Mutating a minibinder against an Rrf2 family regulator

The target is an Rrf2 family transcriptional regulator from a Spirochaetaceae bacterium.

Target sequence: MFSVSAKGVYGLTAMVELAHRWQQGSTQIKAIAKPHSIPQHYLEQILVTLKKAGLVESFRGAHGGYALAKNPSQISVLEILQNLEGKLEVTPDTACADTLSFFWDDMSAMLHEKLEMSLDHMALEQARHGQQLTYSI

Starting minibinder: HPKSFVEQAIDLYERAKSPEAYELIFQAANYVRQIEQAGLSREVREALERIMSELYRASKEENPARLEAVARQLKELARRVQ

A model of the two together, with the target as the first chain:
Amino acid sequence: MFSVSAKGVYGLTAMVELAHRWQQGSTQIKAIAKPHSIPQHYLEQILVTLKKAGLVESFRGAHGGYALAKNPSQISVLEILQNLEGKLEVTPDTACADTLSFFWDDMSAMLHEKLEMSLDHMALEQARHGQQLTYSI
Amino acid sequence: HPKSFVEQAIDLYERAKSPEAYELIFQAANYVRQIEQAGLSREVREALERIMSELYRASKEENPARLEAVARQLKELARRVQ
């Protein structure tokens, strides 16, 4: 069943921050956690999961931190959320859902299409949105 | 209100057609974002305005060499304001 937890929100937020720093070197965990008020120990666990999924790389030492493992244009929001939340389904498995499958299949397709947004587009949309919030205060 | 420099760079990214131009304009937009977040003194604003003019022209041409040169100028400006 589709459900986005704090883990999914924090993980997507971290991936967007790494996209903004694509090819600019590694990013220390504090640089992600502090601006977004993410508990650092929790972010560490999230980044381990994302590293195991091949979405981020880690680096050791005083210059250590994290970076995206590949071009953010080739990473989808759906891919990130699936690795953090597991299978994303509109409905739980029930026998009666089959009688309205045309409707539930359409909902699932719409959800997956929306989530196929690439990480680079998501990062730029966040930057655009942040400018609007700054001016509206 | 007038578009910020980062919004202008995003508009150029959204109009790009070639994969190489997409990537270079994305990099440029990220540096522009960093420069604006650091705060725009008069000197920095004037420098950014000049670089944004070249970003616009290089983006229209989708010229990789000019886009790379713009990204380097933005990287240097971003370094100076940090």

Every structure and every effect on binding described here is computed rather than measured.

Step 1. A29F/Y56A is expected to help greatly. In the binder's second helix, Ala29 only grazes the target's Leu124, whereas Phe29 lies against His20, Leu124 and Ala127. Position 56, in the third helix, has no lasting contact with the target either way. A ring filling a largely nonpolar gap is the likelier explanation, though the mutations are not tested separately. Both enter the current lead.

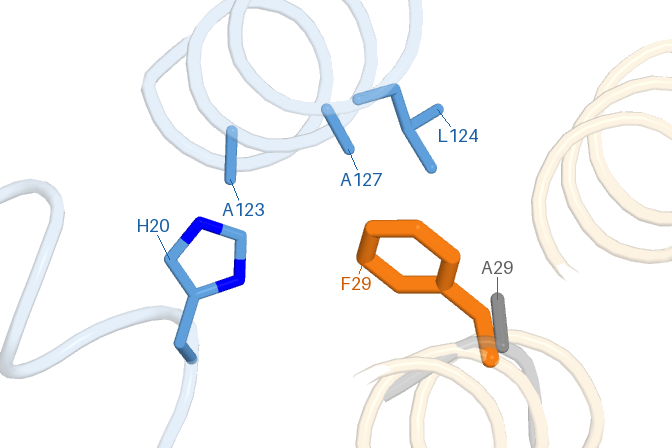
A29F beside the target's His20, Leu124 and Ala127, with the old side chain in gray, the new one in orange and target residues in blue. The close-ups each come from a single predicted structure, whose polar contacts are dashed; some don't hold up in repeat predictions, and the text doesn't count them.

Step 2. V6N/E36Y is expected to hurt badly. Val6, in the binder's first helix, rests against the target's Gln131, which Glu36, in the second helix, just brushes. With a polar amide at 6 and a bulky ring at 36, the binder can no longer be placed reliably. Either could be responsible, and neither is kept.

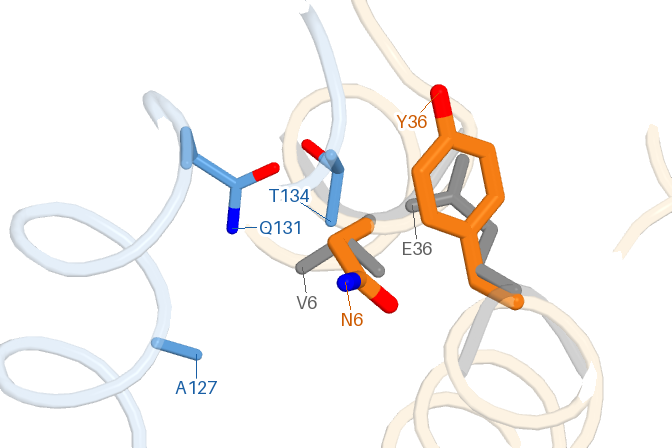
V6N/E36Y near the target's Ala127, Gln131 and Thr134.

Step 3. For I10N/F29E, we expect a large loss, and the pair is dropped. In the current lead, first-helix Ile10 covers the target's Leu124, Ala127 and Arg128, and Phe29 shares that patch. The variant has no dependable binding mode, plausibly because an amide and a carboxylate are costly to bury against nonpolar side chains.

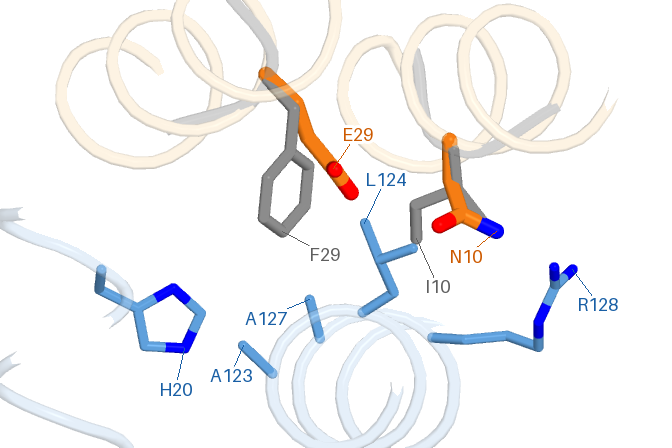
I10N/F29E laid onto the earlier design's pose, with the target's His20, Leu124, Ala127 and Arg128.

Step 4. I10L, on its own, is expected to hurt severely. Leucine matches isoleucine in size and is similarly hydrophobic, yet the binder's position on the target becomes uncertain. This suggests that the surface around the target's Leu124 and Arg128 is sensitive to shape, down to where the side chain branches. Ile10 stays.

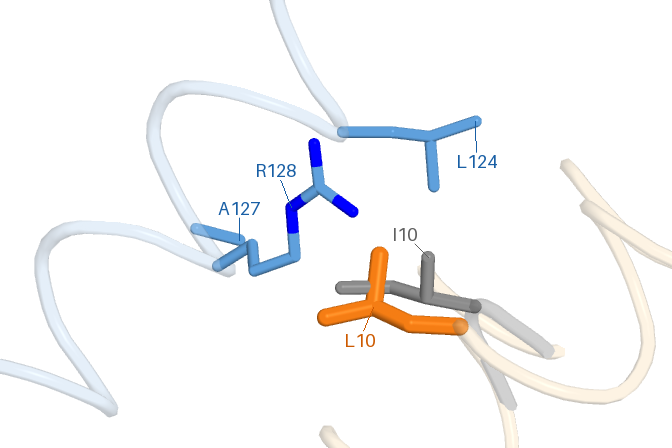
I10L next to the target's Leu124, Ala127 and Arg128.

Step 5. S4Q/V6A is expected to hurt, though less drastically. Ser4, in the binder's opening loop, hydrogen-bonds to the target's Gln131, and Val6 leans on the same residue. Neither Gln4 nor Ala6 holds a steady contact. The binder's Glu7 also leaves Gln131 and forms a salt bridge with the target's Arg128, which apparently does not compensate. We keep the current lead.

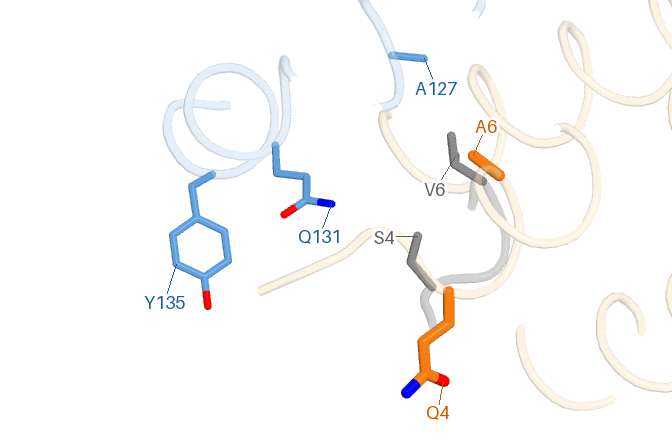
S4Q/V6A with the target's Ala127, Gln131 and Tyr135.

Step 6. With V6S/I10R, the expected harm is large, and both mutations are discarded. The binder gives up valine against the target's Gln131 and isoleucine against Leu124, and no convincing complex emerges. Arg10 would bring positive charge close to the target's Arg128, a possible cause, but even uncharged leucine fares poorly there.

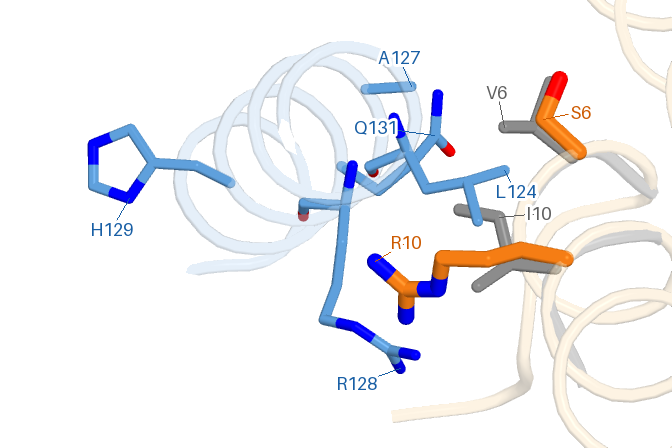
V6S/I10R overlaid on the earlier design's pose, near the target's Leu124, Arg128 and Gln131.

Step 7. I10D/Y31H is also expected to hurt a great deal. Aspartate might seem a good partner for the target's Arg128, but it cannot provide Ile10's nonpolar cover for Leu124. Meanwhile Tyr31, which rests against the target's Gln24 from the second helix, becomes a smaller ring. The binder's placement is unresolved, so we cannot divide the blame. Neither is retained.

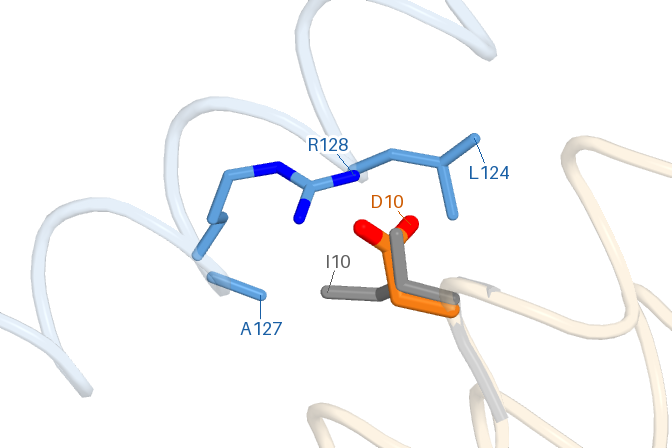
I10D set onto the earlier design's pose, with the target's Leu124, Ala127 and Arg128.

Step 8. We expect V6N/Y31W to hurt substantially. Here there is a complex to inspect: Trp31 keeps tyrosine's contact with the target's Gln24, while Asn6 only skims Ala127 and Gln131. Losing valine's close fit is the visible change, although the larger ring may carry a cost too. The current lead stands.

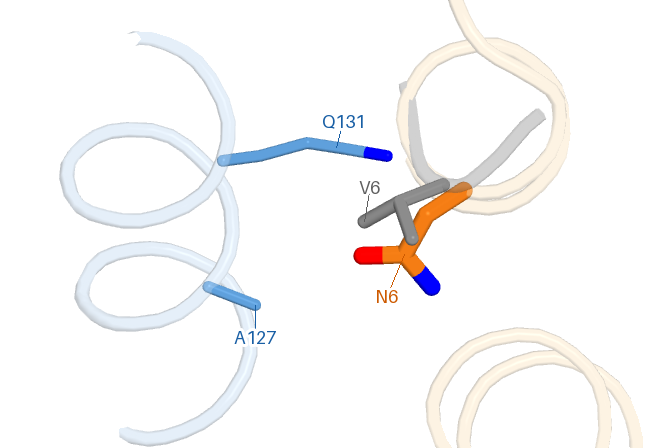
V6N beside the target's Ala127 and Gln131.

Step 9. E7L is expected to make little difference. Glu7, in the binder's first helix, lies against the target's Gln131, and Leu7 reaches Arg128 as well. Leucine can nestle along the carbon stems of these polar side chains, but the extra contact brings no clear advantage, so it is not adopted here.

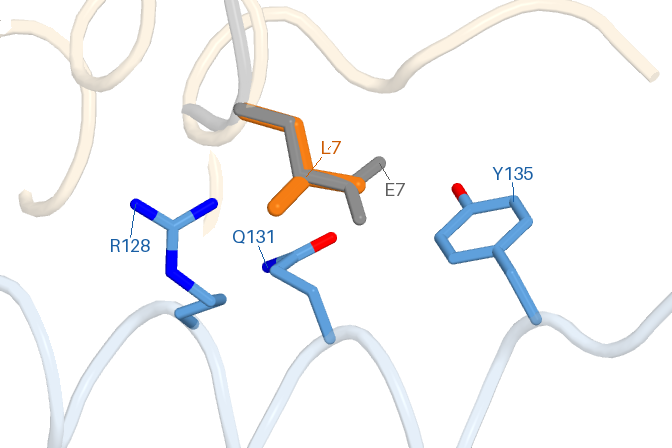
E7L with the target's Arg128, Gln131 and Tyr135.

Step 10. F26Q/E36K is expected to do serious harm. Phe26, in the binder's second helix, fills a pocket formed by the target's Ala19, Trp22, Pro72, Asp120, Ala123 and Leu124. Glutamine is probably a poor substitute in these mostly nonpolar surroundings, though the charge reversal at 36 could contribute. The variant has no trustworthy placement and is set aside.

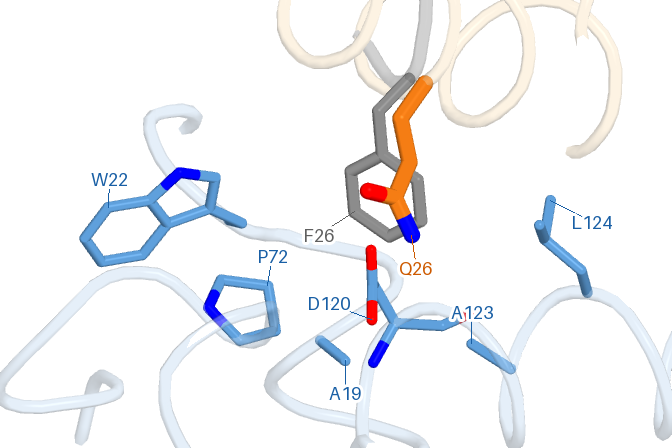
F26Q superimposed on the earlier design's pose, among the target's Ala19, Trp22, Pro72 and Leu124.

Step 11. A21V is expected to help markedly, and it joins the current lead. Neither alanine nor valine at this second-helix position makes sustained contact with the target, so the effect appears indirect. The binder's Tyr13 gains contact with the target's His121, and Phe26 loses contact with Trp22. The binder's Glu23 trades a hydrogen bond to the target's Gln23 for one to Ser73, and settles against Asn71. Valine may adjust how the binder's helices sit together, but the contacts do not establish that.

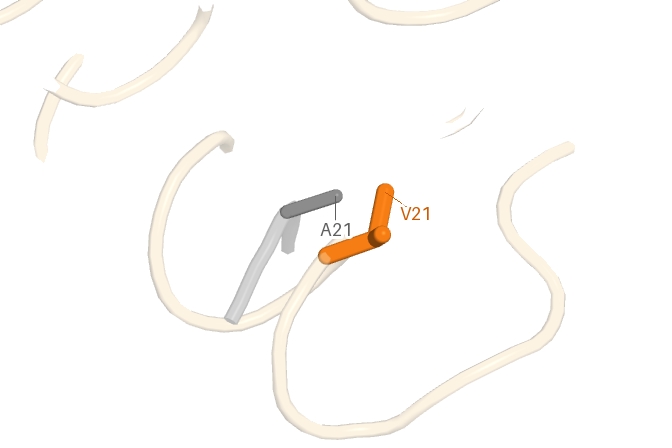
A21V, with no target residue close enough to be drawn.

Step 12. A large loss is expected from F26M. Without the ring between the target's Ala19, Pro72 and Leu124, the binder has no well-defined place to sit. Methionine is hydrophobic but flexible, so this single mutation suggests that the pocket needs phenylalanine's broad, rigid shape. Phe26 remains.

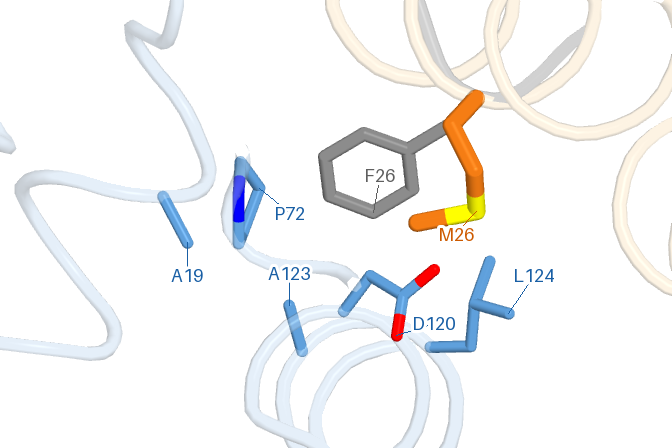
F26M placed on the earlier design's pose, with the target's Ala19, Pro72, Ala123 and Leu124.

Step 13. E7L/Q27I is expected to help. Leu7 keeps glutamate's contacts with the target's Gln131 and Tyr135 and adds Arg128. In the second helix, Gln27's hydrogen bond to the target's Gln23 gives way to Ile27 lying against both Trp22 and Gln23. The binder's Glu36 also gains a hydrogen bond to Gln131. Since E7L alone changes little in step 9, Ile27 may matter more, but that comparison lacks Val21. Both go into the current lead.

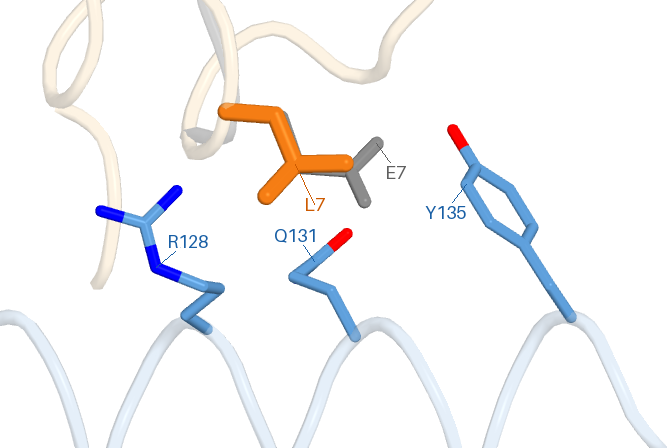
E7L alongside the target's Arg128, Gln131 and Tyr135.

Step 14. I27S/R33S is expected to hurt considerably. Ser27 hardly reaches the target's Trp22 and Gln23, and Ser33, further along the second helix, loses the contact arginine makes with the target's His20. The hydrogen bond from the binder's Glu36 to Gln131 goes too. The serines seem too short to cover this surface, and neither is carried forward.

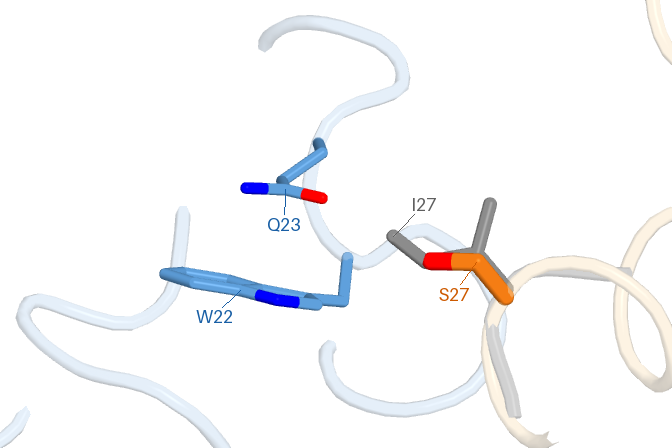
I27S near the target's Trp22 and Gln23.

Step 15. For I10M/R33M, we expect a steep decline. Met10 keeps isoleucine's contacts with the target's Leu124 and Arg128 and adds Ala127, while Met33 still meets His20. Elsewhere, the binder's Glu23 switches its hydrogen bond from Ser73 to Trp22, Gln34 loses one to the His20 backbone, and Glu36 loses one to Gln131. The local contacts do not explain the decline, though these wider changes may reflect a poorer fit. The current lead is unchanged.

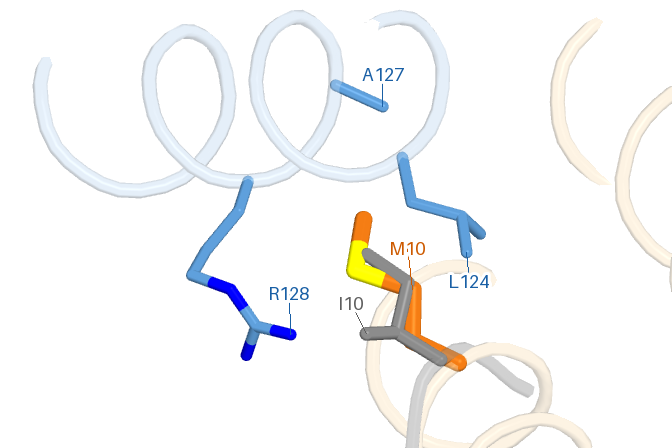
I10M against the target's Leu124, Ala127 and Arg128.

Step 16. N30L/S59G is expected to hurt. Asn30, in the binder's second helix, hydrogen-bonds to the target's His20 and the backbone of Ala19. Leu30 touches His20 and Trp22 but can form neither bond. The binder's Arg33 gains a hydrogen bond to His20, but Gln34 loses its bond to that residue's backbone, and Ile27 loses Trp22 and Gln23. Gly59, like serine, has no steady target contact, though it could loosen the third helix. We keep neither mutation.

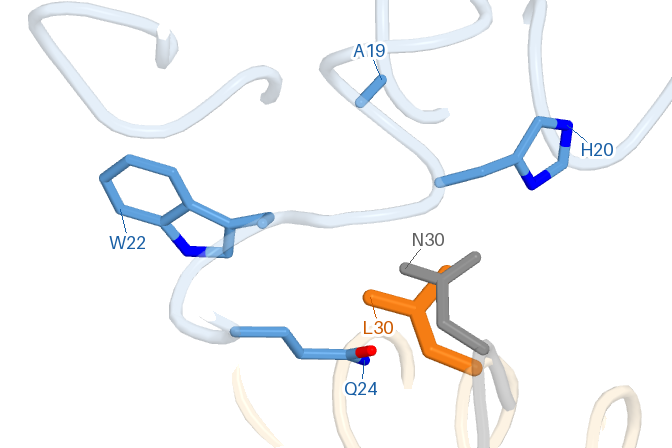
N30L with the target's Ala19, His20, Trp22 and Gln24.

Step 17. I10F/F26K is expected to hurt heavily. It puts a bulky ring where Ile10 meets the target's Leu124 and Arg128, and a charged chain into Phe26's pocket. The target's Asp120 is nearby as a possible partner for lysine, yet no credible complex results. Both positions already look sensitive to shape, and the pair is rejected.

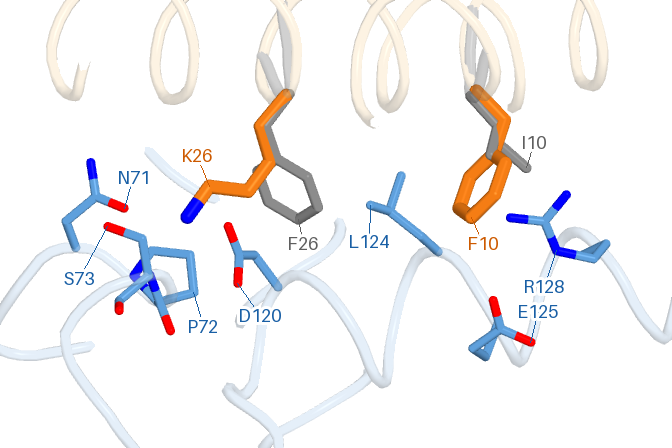
I10F/F26K laid over the earlier design's pose, with the target's Pro72, Asp120, Leu124 and Arg128.

The best design overall comes from step 13 and carries E7L/A21V/Q27I/A29F/Y56A. Its interface is confidently modelled, and it is expected to bind much better than the starting design.

Final sequence: HPKSFVLQAIDLYERAKSPEVYELIFIAFNYVRQIEQAGLSREVREALERIMSELARASKEENPARLEAVARQLKELARRVQ

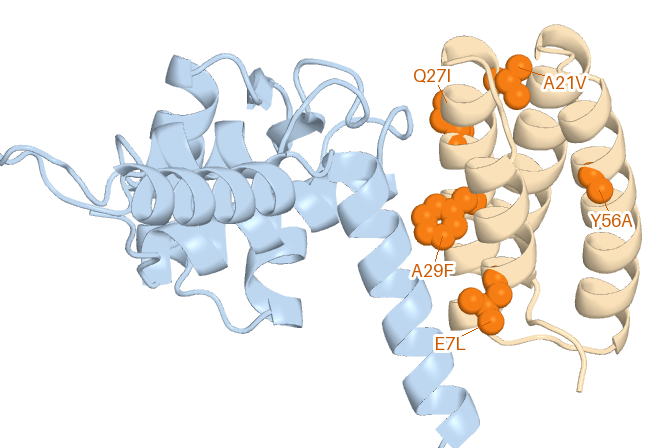
The final complex, with the target in pale blue, the binder in pale orange and side chains that differ from the start as orange spheres.

So what does this target want? The predictions favor closely fitting hydrophobic side chains around its Leu124: isoleucine at binder position 10 and phenylalanine at 26 and 29. The evidence is firmest at 10 and 26, where even a single conservative replacement is expected to hurt badly.

Around that core, the predictions favor the binder's Val6 and Ile27, against the target's Gln131 and Trp22 respectively, and polar Asn30 bonding to Ala19 and His20. They also favor keeping Ser4, Tyr31 and Arg33, although all these preferences rest on paired mutations. Leu7 is tolerated, and Val21 is expected to help from outside the interface. The binder's Tyr13 hydrogen bond to Asp120 and Glu14 salt bridge to Arg128 are present in both the starting and final models, but remain untested.

The predictions argue against putting polar or charged groups in the hydrophobic core, shortening side chains that cover the rim, and assuming that one hydrophobic residue can stand in for another.